Interviewer: How does a nanobody grip a surface where greasy side chains lie among charged ones, and helices give way to loops with exposed backbone? That is the problem at this site on holo-ACP synthase from Corynebacterium.

The target sequence: MVGIGVDLVSVSAFREQFYAGSTFAGAFSGPELREARLRAEVSGDLAQHLAGRWAAKEAFVKAWFAADGQVMAPEELRWDSLQVLGAPPRLHVPVDYRSHVSISHDGGFATAMVVLEQ

The starting nanobody: QVQLVESGGGLVQAGGSLRLSCAASGFTIFSGIVWWYRQAPGKEREWVAAILVKSGFTWYADSVKGRFTISRDNAKNTVYLQMNSLKPEDTAVYYCNVEFYGSPGERVNYWGQGTQVTVSA

Predicted structure:
Amino acid sequence: MVGIGVDLVSVSAFREQFYAGSTFAGAFSGPELREARLRAEVSGDLAQHLAGRWAAKEAFVKAWFAADGQVMAPEELRWDSLQVLGAPPRLHVPVDYRSHVSISHDGGFATAMVVLEQ
Amino acid sequence: QVQLVESGGGLVQAGGSLRLSCAASGFTIFSGIVWWYRQAPGKEREWVAAILVKSGFTWYADSVKGRFTISRDNAKNTVYLQMNSLKPEDTAVYYCNVEFYGSPGERVNYWGQGTQVTVSA
Repeated sequence: MVGIGVDLVSVSAFREQFYAGSTFAGAFSGPELREARLRAEVSGDLAQHLAGRWAAKEAFVKAWFAADGQVMAPEELRWDSLQVLGAPPRLHVPVDYRSHVSISHDGGFATAMVVLEQ
Repeated sequence: QVQLVESGGGLVQAGGSLRLSCAASGFTIFSGIVWWYRQAPGKEREWVAAILVKSGFTWYADSVKGRFTISRDNAKNTVYLQMNSLKPEDTAVYYCNVEFYGSPGERVNYWGQGTQVTVSA
């Protein structure tokens, strides 16, 4: 293990940001938005599903900095390139590490943990 | 109108300190990263400090680690860069950068106008 990150996201705060300005949807890839919308057809809550993916992306940034922070250029970080897809979720990132992600929701919060291995 | 305004630059002696501010208006910084960059004459722009605005998690380039501290005040929608133990090689125009995400596939970087920092020997 060369990096670990955890993040906690308030779903209500995320919902506000998601609709602030024009949208926050550009932080997600097309496939991510499609999957979240499909899950929201069952749950009725798009923001919950996206908040979990956002928590995973932020947890990844923390894990990546722990593993490789001085080599990474900030302009290489693109939120929509950090894709969280599938069930169980998998993290697809443009780095040469084996990644693991777990996402959980409860009590109006979403949390995610990311572990990076060489 | 979305704006980023840097302030706090100036002329300072080596070993001195300055505090830069990056104030956002027209949008709220909730999530994502705020970057501080600098550009000296004839050199490429380089990042120096970053913060995950929501969590307060920070990281720094090696050239400034231990001397610079990035922080935020979410109530004021402002990010700060405290620069201590300044050296002549820190002389540059300092910029803040925020990525704003619109519709799917859109990504807009907002940059401020920059603030000049000059460190005399």

Designer: It has to cover nonpolar surface without leaving polar groups buried and unpaired. Every structure here is computed, and each mutation's effect is inferred from those predictions rather than measured. Numbering is sequential along each chain, not by an antibody scheme, and the baseline means the best design so far.

Interviewer: Which binds more strongly, the baseline or Ile33Gln in the binder's CDR1?

Designer: Neither; they look equivalent in the prediction. Isoleucine rests against the target's Leu77 and Trp79. Glutamine keeps the Leu77 contact and hydrogen-bonds to Trp79, apparently an even trade, so Ile33 stays.

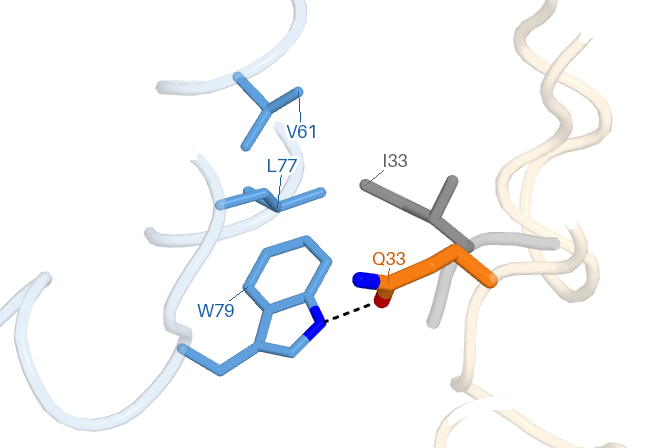
Ile33Gln, with the old side chain gray, the new one orange, and target residues Val61, Leu77 and Trp79 blue. Only one of the repeated predictions is pictured each time, with dashes for its possible hydrogen bonds; the description keeps to bonds found in a majority of the models.

Interviewer: Does Ile33Asp tighten or loosen the modelled complex?

Designer: It loosens it greatly, leaving no reliable pose. Since neutral glutamine is tolerated, the likely trouble is a short, charged side chain beside the target's Leu77 and Trp79.

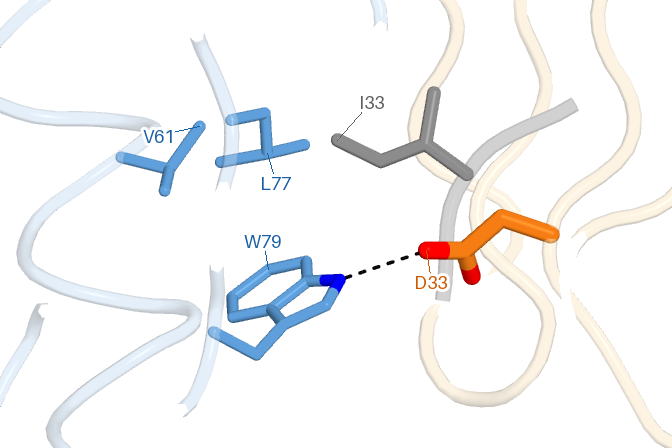
Ile33Asp beside target residues Val61, Leu77 and Trp79.

Interviewer: How does binding shift, if at all, with Phe57Arg in CDR2?

Designer: Predicted binding shifts sharply downward. The ring lies against the target's Lys62 and Phe65. The variant cannot be placed with confidence, but arginine plausibly sacrifices aromatic packing and brings a positive charge near that lysine.

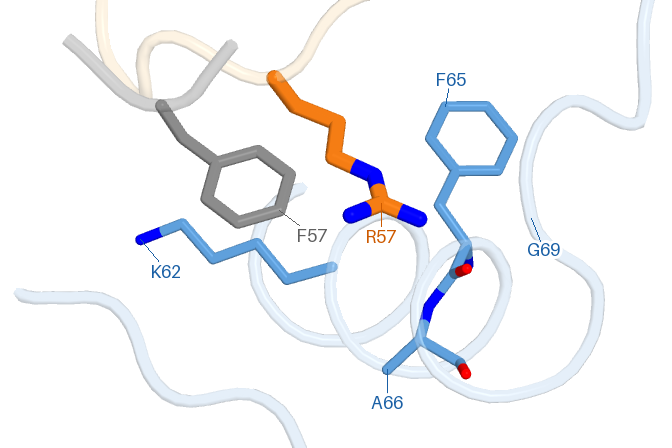
Phe57Arg with target residues Lys62, Phe65, Ala66 and Gly69.

Interviewer: Would Glu106Asn in CDR3 hurt?

Designer: No, likely no real effect on predicted binding. Glutamate only grazes the target's Gly26, and asparagine its Asp80. The pose shifts, gaining some contacts and losing others, and the baseline stands.

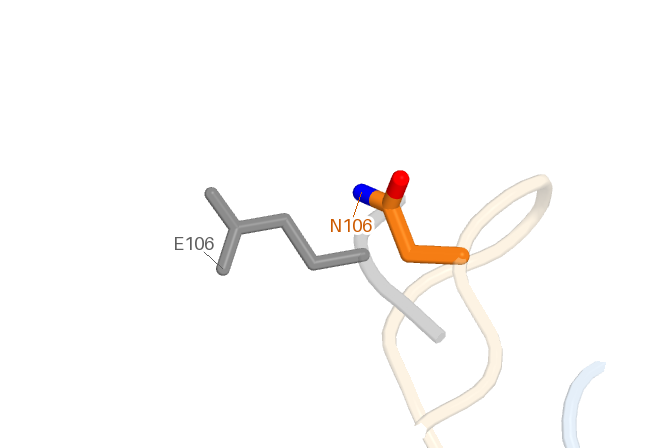
Glu106Asn, with the old binder laid onto the new pose and no target residue close enough to draw.

Interviewer: Is Leu52Tyr in CDR2 an upgrade?

Designer: No, a large predicted downgrade, with no dependable pose. Leucine nestles among the target's Glu58, Val61, Lys62 and Trp79, a space that may not accommodate a long, rigid ring.

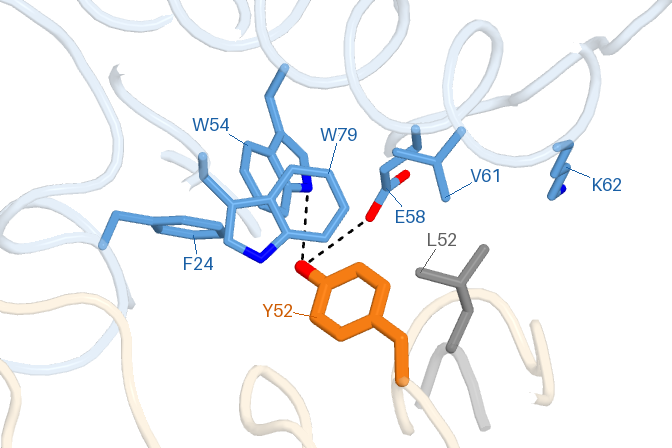
Leu52Tyr among target residues including Glu58, Val61, Lys62 and Trp79.

Interviewer: With Gly105Leu in CDR3, is binding increased, decreased or unchanged?

Designer: Decreased, in the prediction. Glycine hardly meets the target, just brushing Gly26, and the variant's placement is uncertain, so contacts don't explain this. The loop may need glycine's small size or flexibility.

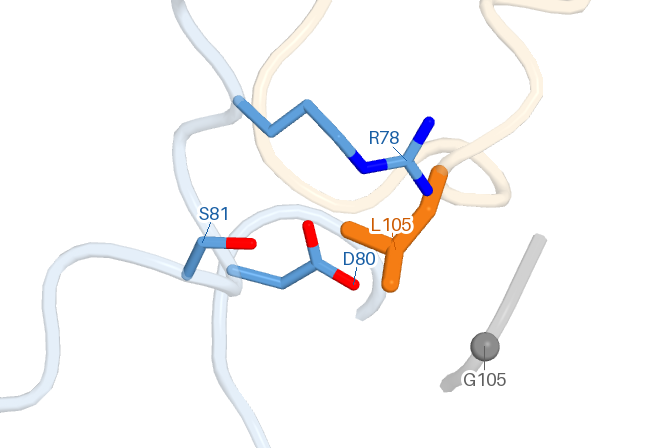
Gly105Leu laid onto the earlier pose, near target residues Arg78, Asp80 and Ser81.

Interviewer: How does Leu52Lys rank against the baseline?

Designer: The baseline is predicted to bind far more strongly, and the variant finds no convincing pose. Lysine might pair with the target's Glu58, but it would also bring charge near Val61, Lys62 and Trp79. Together with tyrosine, this suggests a need for something compact and nonpolar.

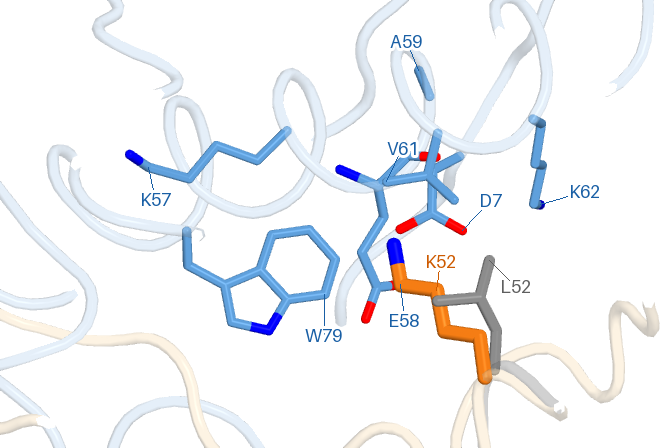
Leu52Lys laid onto the earlier pose, with target residues including Glu58, Val61, Lys62 and Trp79.

Interviewer: Does Arg107Asp in CDR3 tighten or loosen things?

Designer: It loosens the modelled complex, and the pose becomes uncertain. Arginine hydrogen-bonds to the backbone of the target's Leu77 and leans on Arg78 despite their like charges. Aspartate offers an opposite charge, but probably lacks the reach and cannot donate that bond.

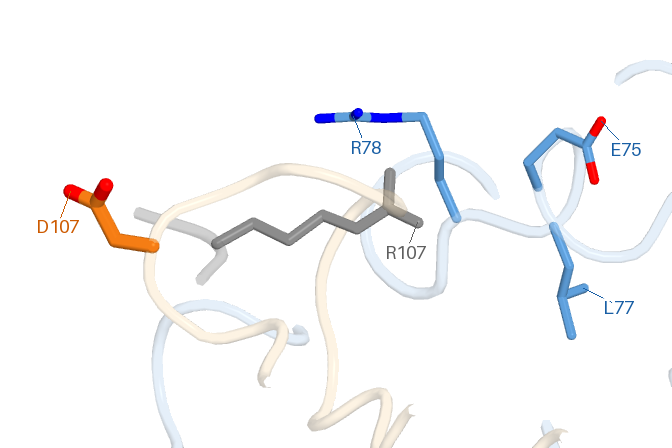
Arg107Asp laid onto the earlier pose, beside target residues Glu75, Leu77 and Arg78.

Interviewer: Does binding shift with Ser55Asn in CDR2?

Designer: It shifts far downward in the prediction. Serine only skims the target's Asp7 and Lys62, and the variant has no trustworthy pose, so the contacts leave the cause open.

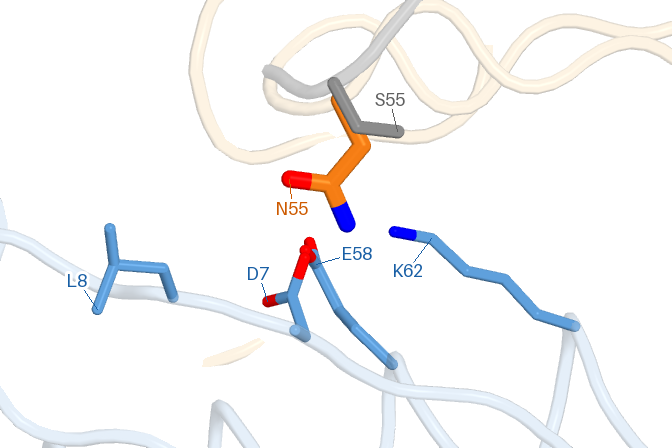
Ser55Asn laid onto the earlier pose, with target residues Asp7, Leu8, Glu58 and Lys62.

Interviewer: Would Ser55Trp hurt how the binder sticks?

Designer: Yes, it's predicted to hurt badly, again without a settled pose. Asparagine and tryptophan differ chemically but are both larger than serine, which suggests little room beside the target's Asp7 and Lys62.

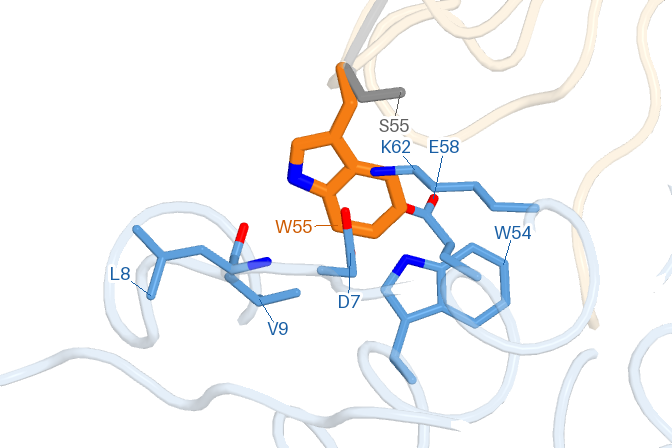
Ser55Trp laid onto the earlier pose, with target residues including Asp7, Trp54, Glu58 and Lys62.

Interviewer: Is Gly102Arg in CDR3 an upgrade?

Designer: No, a steep predicted downgrade. Glycine's backbone hydrogen-bonds to the target's Thr23 and to the backbone of Ala25 and Gly26. Arginine may obstruct that close approach, though there is no reliable pose to confirm it.

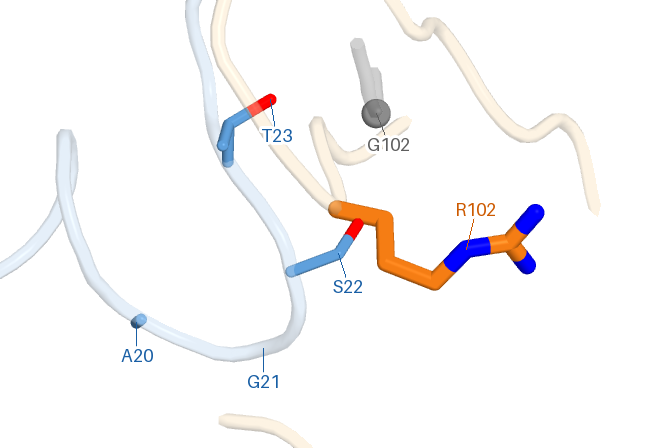
Gly102Arg laid onto the earlier pose, near target residues Ala20, Gly21, Ser22 and Thr23.

Interviewer: How would you classify binding with Trp59Phe in CDR2?

Designer: Greatly increased, in the prediction, and this becomes the baseline. Tryptophan contacts the target's Val61 and Phe65; phenylalanine keeps those and adds Lys62 and Val71. The smaller ring seems to let the binder settle differently: its Trp35 now hydrogen-bonds to the target's Met72 backbone and its Glu99 to Trp79, although packing against the target's Phe24 is lost.

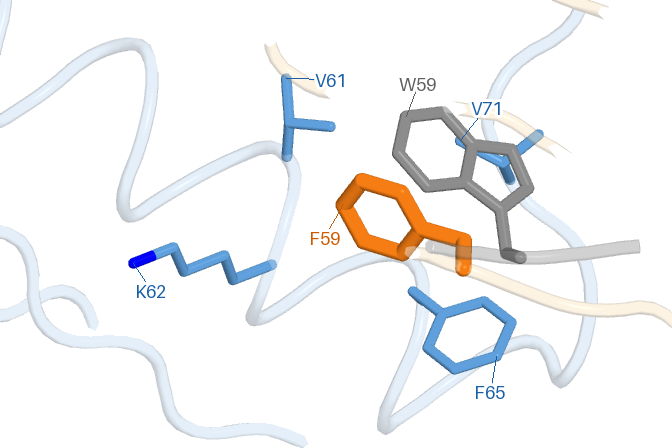
Trp59Phe with target residues Val61, Lys62, Phe65 and Val71.

Interviewer: Rank Glu99Gln in CDR3 against that baseline.

Designer: The variant appears stronger in the model, so Gln99 is carried forward with Phe59. Glutamate's hydrogen bond to the target's Trp79 gives way to bonds with the backbone of Pro74 and Leu77. An amide can donate to backbone carbonyls where a carboxylate cannot, which probably explains the gain. The binder's Asn109 and Trp111 also come to engage Pro74.

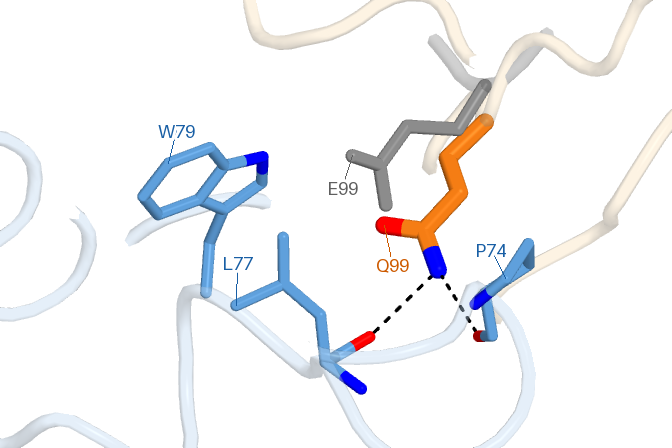
Glu99Gln with target residues Pro74, Leu77 and Trp79.

Interviewer: With Gln99 in place, does Phe59Trp tighten or loosen the complex?

Designer: It loosens the modelled complex markedly, so Phe59 stays. Tryptophan retains the target's Val61 and Phe65 but gives up Lys62 and Val71. The smaller ring seems to fit better with either residue at binder position 99.

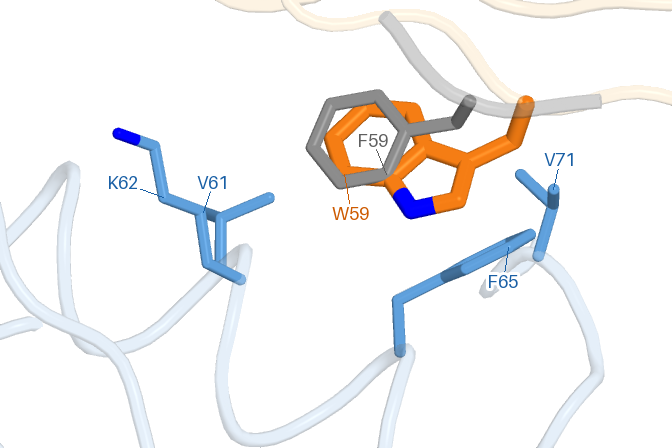
Phe59Trp with target residues Val61, Lys62, Phe65 and Val71.

Interviewer: How does binding shift, if at all, with Lys54Tyr in CDR2?

Designer: Predicted binding doesn't appreciably shift, and lysine stays. It lightly brushes the target's Ala13, Gln17 and Glu58, whereas tyrosine lies against Val9, Phe14, Gln17 and Trp54 and hydrogen-bonds to the backbone of Ser10 and Phe14. Why that brings no gain is unclear from the contacts.

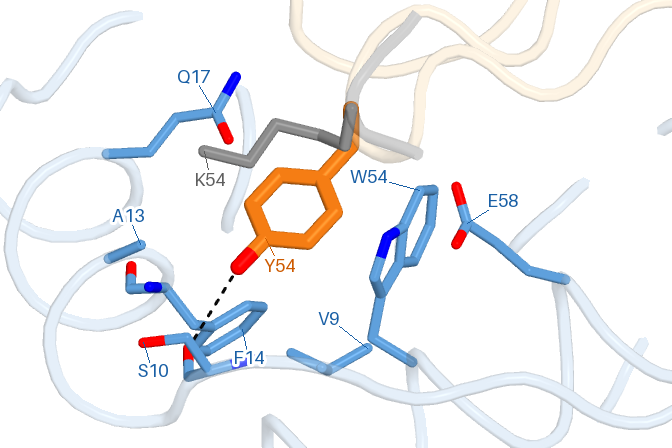
Lys54Tyr with target residues including Val9, Ser10, Phe14, Gln17 and Trp54.

Interviewer: Would Gly105Asp hurt?

Designer: Yes, it's predicted to hurt a great deal. In this baseline, glycine's backbone hydrogen-bonds to the target's Arg78. Aspartate makes no lasting contact, and the binder's Tyr101, Arg107 and Asn109 lose bonds to the target's backbone. As with leucine, adding a side chain may disturb CDR3.

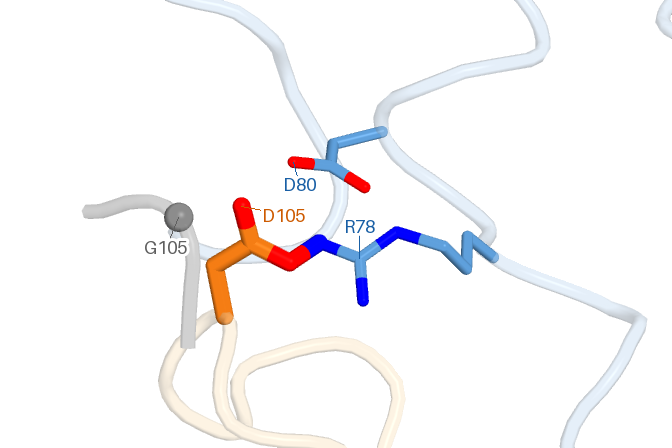
Gly105Asp near target residues Arg78 and Asp80.

Interviewer: Is Arg107Ser an upgrade?

Designer: No, a predicted downgrade. Arginine here bonds to the backbone of the target's Pro74 and Leu77 and rests against Arg78, which serine scarcely reaches. With aspartate also losing, those contacts appear to outweigh the repulsion between the arginines.

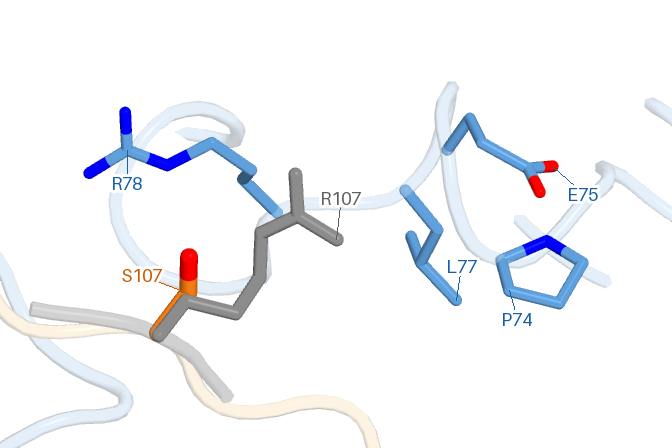
Arg107Ser with target residues Pro74, Glu75, Leu77 and Arg78.

Interviewer: Which design comes out best overall?

Designer: The one carrying Trp59Phe and Glu99Gln. It is predicted to bind far better than the start, with a confidently modelled interface.

Its sequence: QVQLVESGGGLVQAGGSLRLSCAASGFTIFSGIVWWYRQAPGKEREWVAAILVKSGFTFYADSVKGRFTISRDNAKNTVYLQMNSLKPEDTAVYYCNVQFYGSPGERVNYWGQGTQVTVSA

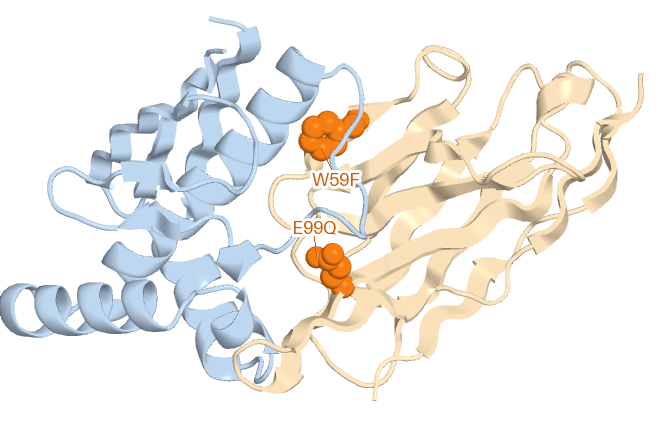
The whole final complex, with the target pale blue, the binder pale orange, and the side chains from Trp59Phe and Glu99Gln as orange spheres.

Interviewer: So what does this target want from a binder?

Designer: Against the target's helix from Glu58 to Phe65, the predictions favor nonpolar side chains of well-matched size: the binder's Leu52, Phe57 and Phe59. Along the target's loop from Met72 to Arg78, they favor hydrogen-bond donors that reach the backbone, as the binder's Gln99 and Arg107 do. Its Trp35 and Asn109 bond there too, and its Tyr101 engages the target's Trp79, though no variant tests them. Binder position 33, also beside Trp79, accepts isoleucine or glutamine.

They also favor keeping the binder's Ser55, Gly102 and Gly105 small. They weigh against aspartate at 33, lysine or tyrosine at 52, arginine at 57, tryptophan at 59 and short side chains at 107. Neither a nearby opposite charge nor extra contact is enough in itself to improve predicted binding.